Side-chain chemistry at the interface between a minibinder and an anti-sigma factor antagonist

A binder to this site on the anti-sigma factor antagonist had to reconcile two kinds of chemistry. Glycines, small hydroxyl-bearing residues and aliphatic side chains formed a largely helical surface, interspersed with arginines and lysines whose charges would be costly to bury without partners. All structures and effects on binding described here were inferred by computation, and none was measured.

Target sequence: MDLTLATRDADGKTIVAVGGEIDVYTAPKLRDKITELVAAGVYDLVIDMEAVEFLDSTGLGVLVGGLKKVRAHDGSLHLVCTQDRLLKIFRITGLAKVFVIHQSADDALAAT

Starting minibinder, 63 residues: SDDEVLDEFAENLEEVLRERVESGDVEEALENKEFMRSLAKAAKINERFKKIYEMLKEAEKKQ

Computed backbone of the complex, before any changes:
Amino acid sequence: MDLTLATRDADGKTIVAVGGEIDVYTAPKLRDKITELVAAGVYDLVIDMEAVEFLDSTGLGVLVGGLKKVRAHDGSLHLVCTQDRLLKIFRITGLAKVFVIHQSADDALAAT
Amino acid sequence: SDDEVLDEFAENLEEVLRERVESGDVEEALENKEFMRSLAKAAKINERFKKIYEMLKEAEKKQ
């Protein structure tokens, strides 16, 4: 399984940099990371997807679940994504209206 | 369990896609082969993803 997760704190938010493939086998790892962060009191997340190579329907479900989890704590979950293929999937599923999607981590951090 | 986690993912996705179906705005999703193949694969191993797949295919018939 080829999924990488790296976290860093910046400007009161935590950036989760995701790389590789998000599919039925790896999506639970991303879910567990988000759950861990929320349990530790982190409610303002940025999911940086610029290194994501593949995203399937289970990955879409994980992202929506993460958003709902932080919103239960009055938090936020924003995305960083410039890949046209992924942006098209977000648009056709309606998720582009659900998520705030930025072109860079710097933009996501400034959006407080 | 694996089934419980997949059920959670499916429920989250179904919530968003149901709004698209109810508004009649699913044609682009149905035409995206990458998305539809990924949904079909999940449907083979999880009943809630199967329901999502069937919901989209039923909406296709009502065009």

Initially, the binder's first helix supplied most of the interface, with F9 against target residues including P28, T58 and V62, while E28 and E34 of the next helices paired with target R91 and R85. Each mutant was made from, and compared with, the best design so far, termed the incumbent.

The V5I mutation was predicted to impair binding. Valine had rested on target P28, whereas isoleucine met G65 in a shifted pose. Binder E8 exchanged its salt bridge to target R31 for one to K68, and binder L6 left target V24. The new contacts apparently did not compensate, and the starting design was kept.

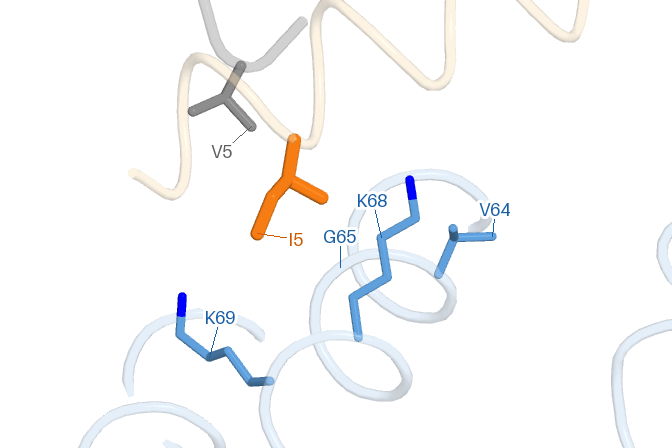
V5I near target V64, G65, K68 and K69, with the old binder laid onto the new pose (old side chain gray, new orange, target residues blue). Each close-up shows one of several predicted models, with close polar atoms joined by dashes; the description keeps to bonds found in a majority of the models.

With F9L, predicted binding was stronger. Leucine kept the ring's contacts with target R31, T58, G61 and V62 but gave up A27 and P28, and binder E8 gained a salt bridge to target K69. The smaller hydrophobic group may have fitted this pose more easily. This mutant became the incumbent.

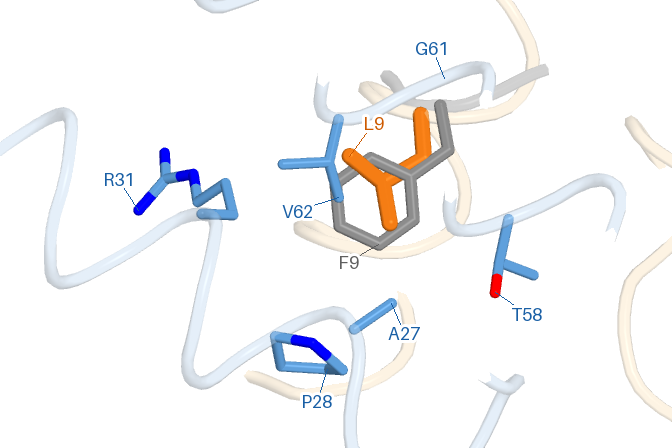
F9L among target A27, P28, R31, T58, G61 and V62.

V5D+N12F was predicted to improve binding. As the pose shifted, position 5 left target P28 for V62 and a salt bridge with R31. Position 12 traded hydrogen bonds to target K68 and the G61 backbone for aromatic contact with V64, L95 and V98. Charge thus met opposite charge and a ring met hydrocarbon, though their contributions could not be separated. Both were carried forward.

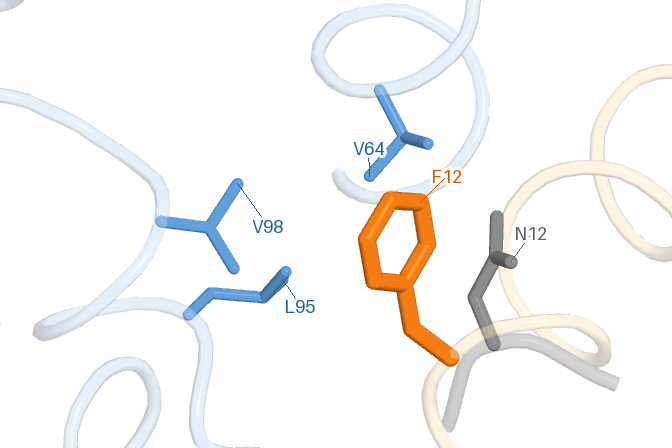
N12F beside target V64, L95 and V98, with the old binder laid onto the new pose.

L9V was predicted to be severely damaging. Leucine, which now lay against target S57 and L60, gave way to a valine touching G61 and V64, and binder D5 lost its salt bridge to target R31. Valine's shorter reach and lower helix propensity may both have mattered, and leucine stayed.

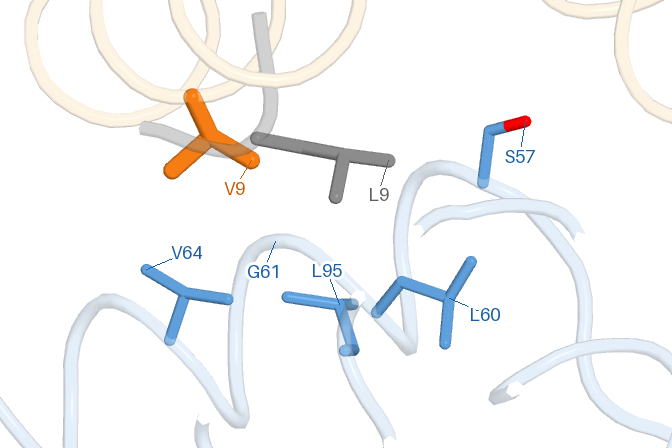
L9V with target S57, L60, G61, V64 and L95.

The combination D2L+L17F+N32H+L39V was expected to enhance affinity. Where aspartate had touched only target V24, leucine also covered P28 and T58. Binder F17 made firmer contact with target I92, H32 added target K88 to its I92 contact, and position 39 still only grazed target S57. Broader nonpolar burial was a plausible cause, although no mutation was tested alone. All four entered the incumbent.

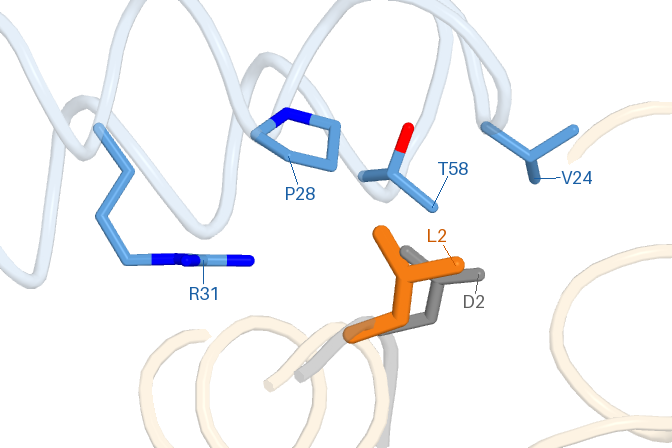
D2L beside target V24, P28, R31 and T58.

For L2Q+E8Q+S38N+F49Y, predicted binding was much weaker. Binder Q2 retained only target V24, Q8 lacked the salt bridge to target K68, and N38 lost serine's hydrogen bonds to target S57, which position 49 continued to touch. With polar and nonpolar contacts lost together, no single cause emerged, and the mutant was discarded.

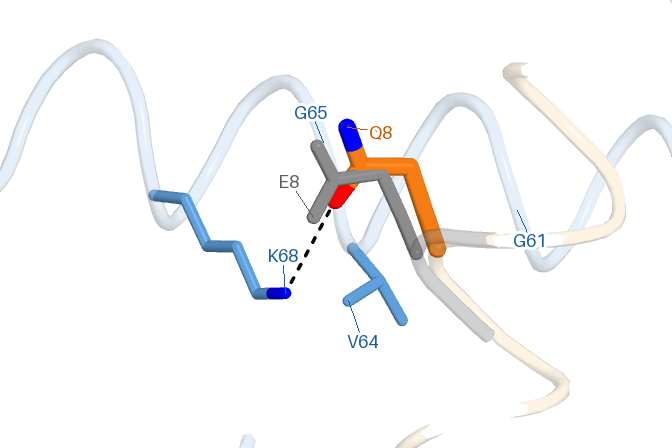
E8Q near target G61, V64, G65 and K68.

R20K was predicted to be tolerated, with little change in binding. Arginine had donated hydrogen bonds to the backbone of target R91 and I92, whereas lysine merely brushed I92. Those bonds therefore seemed dispensable, at least while a long, positive side chain remained. The incumbent kept arginine.

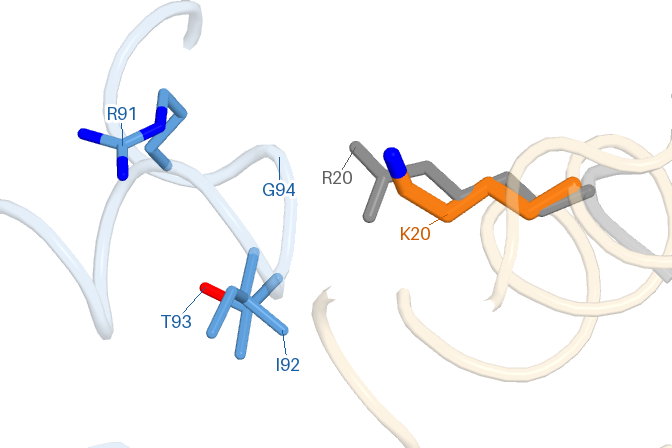
R20K alongside target R91, I92, T93 and G94.

D5L+R20I+E34D+F35M was expected to reduce affinity sharply. The mutant could not be placed reliably on the target, so its contacts were unknown. The mutations had removed the charge paired with target R31, shortened the partner of R85, and replaced side chains engaging R91, I92 and T93. Any of these might have contributed, and none was adopted.

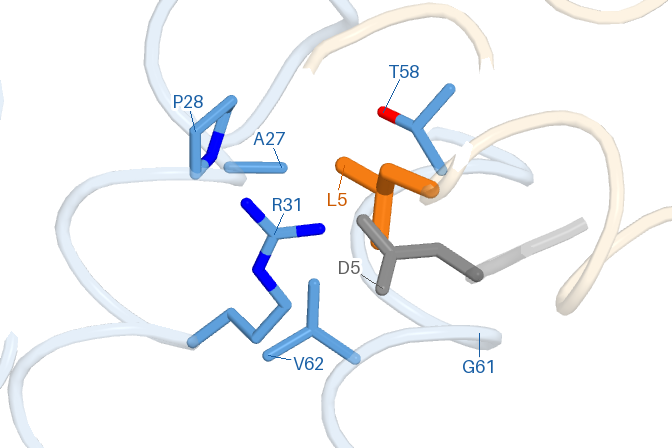
D5L with target P28, R31, T58 and V62.

Predicted binding was weaker for F12D+R20K, which was set aside. Phenylalanine had covered target G94, L95 and V98, but aspartate made only glancing contact with V64, K68 and L95. Lysine again lost the backbone hydrogen bonds. Since R20K alone had been tolerated, the likely cause was F12D, which offered a small charged group to a nonpolar patch.

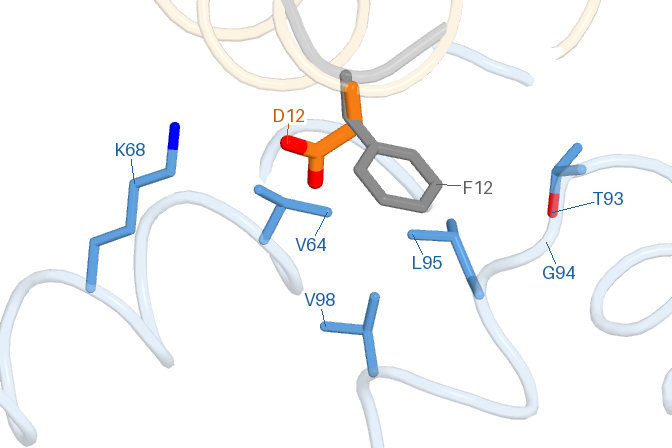
F12D among target V64, K68, G94, L95 and V98.

L2R+F12I+H32W+F49Q was predicted to impair binding greatly, and the incumbent stood. No dependable model of the complex emerged to explain this. The replaced residues had touched widely separated parts of the target, around V24, L95, I92 and S57 respectively, so several regions may have been disturbed at once.

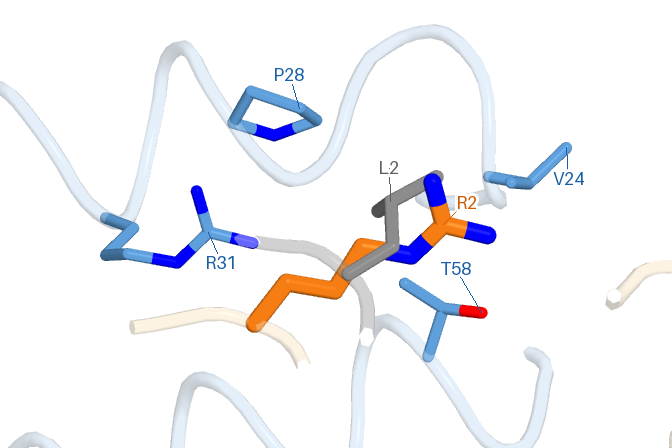
L2R with target V24, P28, R31 and T58.

D5E+L9F+E34D+I52V left predicted binding essentially unchanged. Binder E5 formed its salt bridge with target K69 instead of R31, and F9 extended beyond target S57 and L60 to G61, V64, T93 and L95. The shorter D34 lost target F54 and R85, while binder position 52 had no lasting contact before or after. Gains may have offset losses, and the mutations were not retained.

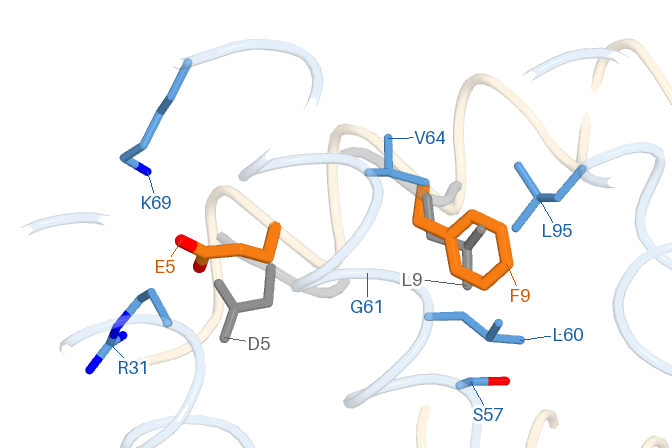
L9F and D5E near target R31, S57, L60, V64, K69 and L95.

E28W was predicted to be highly damaging. Glutamate had lain along target K88 and I92 and paired with R91, while tryptophan kept only I92. Binder F17 also left I92, and R20 lost its hydrogen bond to the R91 backbone. This single mutation suggested that the basic edge of the site preferred a carboxylate to a bulky neutral ring, and E28 was preserved.

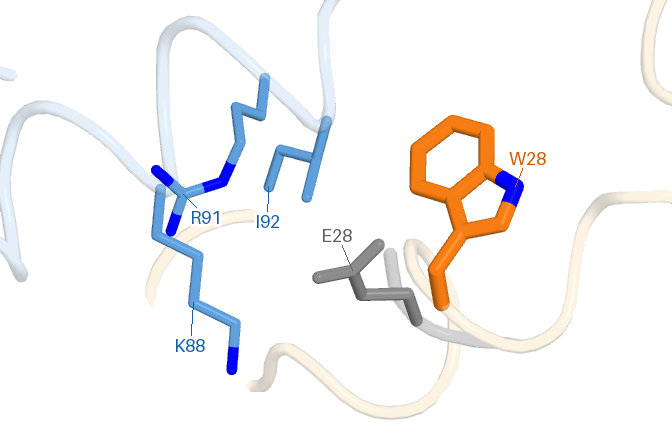
E28W beside target K88, R91 and I92.

With V21I+A42N, predicted binding was far weaker. Binder position 21 stayed out of steady contact, and N42 gained a hydrogen bond to target S57, which alanine had scarcely reached. However, binder L6, E8 and F17 lost contact with target S57, G65 and I92, respectively. Crowding near S57 or altered packing within the binder could have outweighed the new bond. Neither mutation was kept.

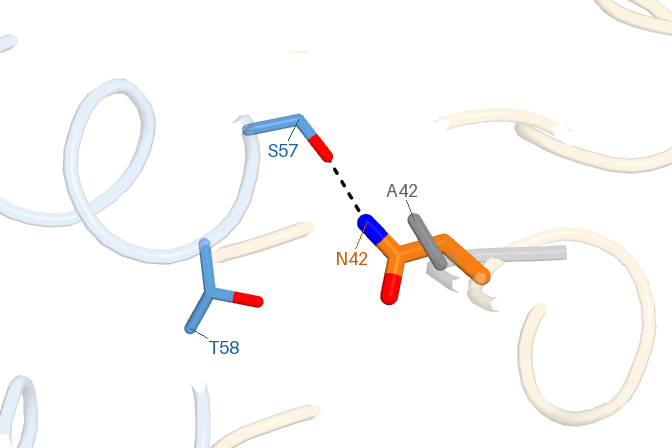
A42N next to target S57 and T58.

L6F+E28V was expected to reduce affinity substantially and was rejected. Phenylalanine touched the same target residues as leucine, S57 and T58, but valine lost K88 and the R91 salt bridge, echoing E28W. Binder D5 also parted from target R31, so the larger ring at neighboring position 6 could have shared responsibility.

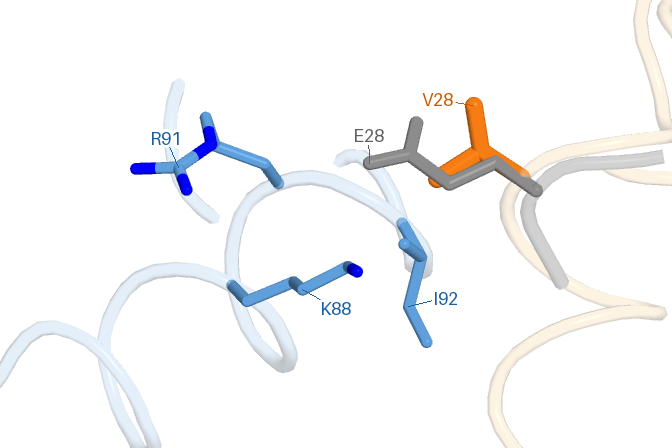
E28V beside target K88, R91 and I92.

L2N+R20K+H32N+V39L was predicted to be tolerated without advantage, leaving the incumbent in place. Binder N2 lost target P28 but kept T58 and hydrogen-bonded to the V24 backbone, perhaps in compensation. Binder N32 held target I92 without K88, while K20 and L39 made only marginal contact. Neither L2 nor H32 therefore appeared indispensable.

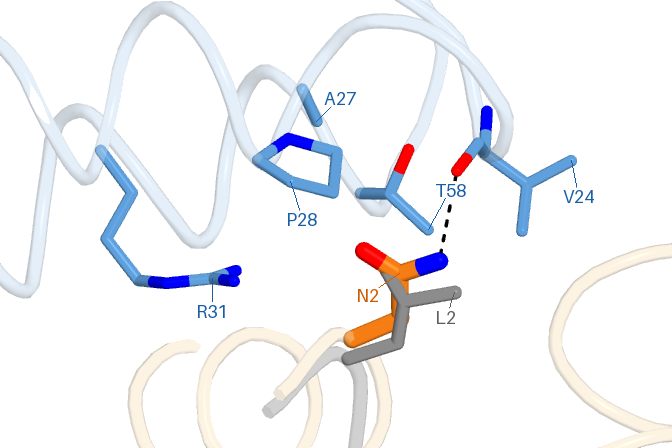
L2N among target V24, A27, P28, R31 and T58.

F12K+E28I+S38L+A42Q was predicted to impair binding severely. Binder K12 only skimmed target L95, I28 could not pair with target R91, and L38 touched target D56 and S57 without serine's hydrogen bonds. A new bond from binder Q42 to S57 apparently fell well short of replacing these interactions, and the mutant was dropped.

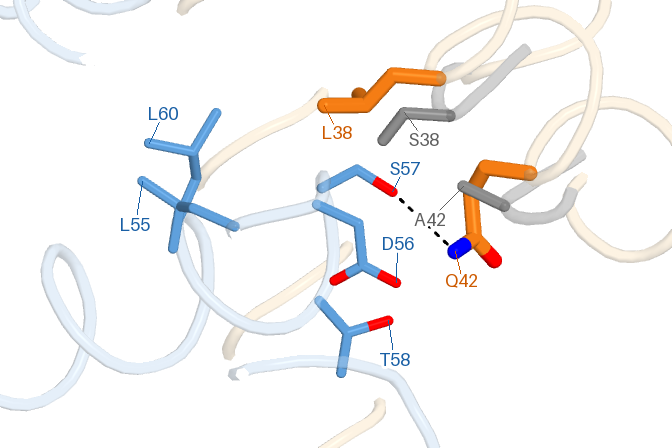
S38L and A42Q near target L55, D56, S57, T58 and L60.

For S1D+E8Q+F17Y+F49Y, predicted binding was much weaker, and the incumbent was retained. Binder Q8 exchanged the salt bridge with target K68 for a hydrogen bond to the G65 backbone, and Y17 replaced nonpolar contact with target I92 by a backbone hydrogen bond. Contacts at positions 1 and 49 were unchanged. E8Q and F49Y had now twice accompanied a large loss, but always together and with other mutations.

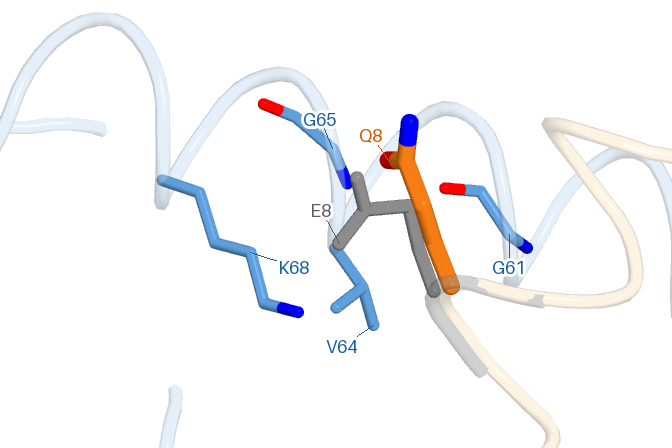
E8Q with target G61, V64, G65 and K68.

V16S+R20S was expected to reduce affinity and was not adopted. Binder S16 hydrogen-bonded to the backbone of target T93, a residue valine had only grazed, while S20 made no persistent contact. Because lysine had shed arginine's hydrogen bonds harmlessly, the cost more plausibly lay in lost length or charge at position 20, or lost hydrophobicity at 16.

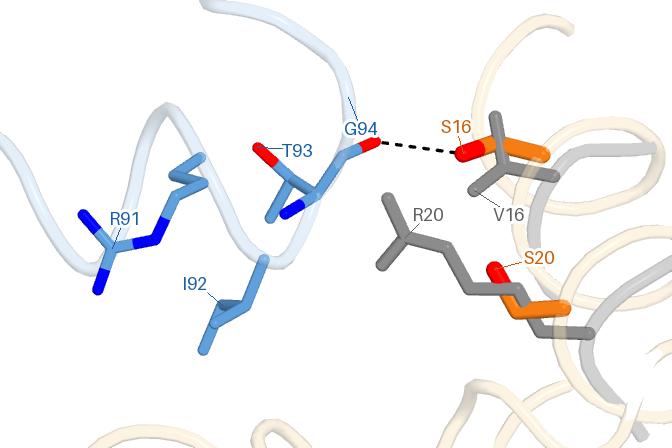
R20S and V16S alongside target R91, I92, T93 and G94.

The best design overall carried D2L+V5D+F9L+N12F+L17F+N32H+L39V. Its predicted binding was far stronger than that of the starting design, and its interface was modelled with confidence.

Final sequence: SLDEDLDELAEFLEEVFRERVESGDVEEALEHKEFMRSVAKAAKINERFKKIYEMLKEAEKKQ

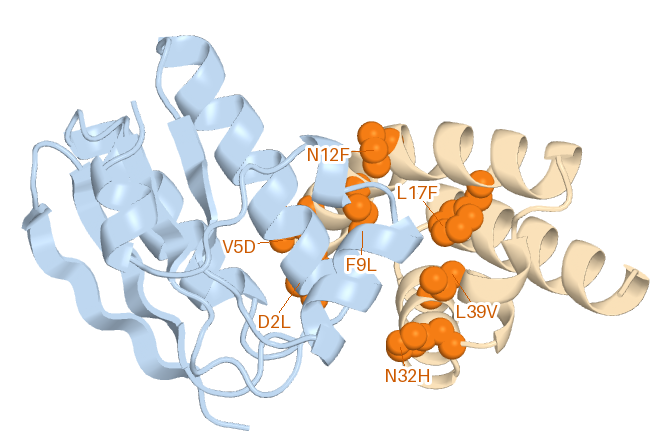
The final complex, with the target pale blue, the binder pale orange and side chains that differ from the start as orange spheres.

Taken together, the predictions favored a nonpolar face on the binder's first helix, with L6 and L9 over target S57, T58 and L60, an aromatic F12 on target L95 and V98, and L13 and F17 beside target T93 and I92. Position 9 suited leucine and, alongside other mutations, accepted phenylalanine, while position 2 accommodated leucine or a hydrogen-bonding asparagine. Around this face they favored acidic side chains, with binder D5, E8, E28 and E34 facing target R31, K68, R91 and R85, the evidence being clearest for E28. Near target S57 they favored the small binder residues S38 and A42, although these were varied only in combination. They disfavored valine at position 9, a charge at 12, hydrophobic replacements at 28, and new hydrogen bonds gained at the expense of existing packing or salt bridges.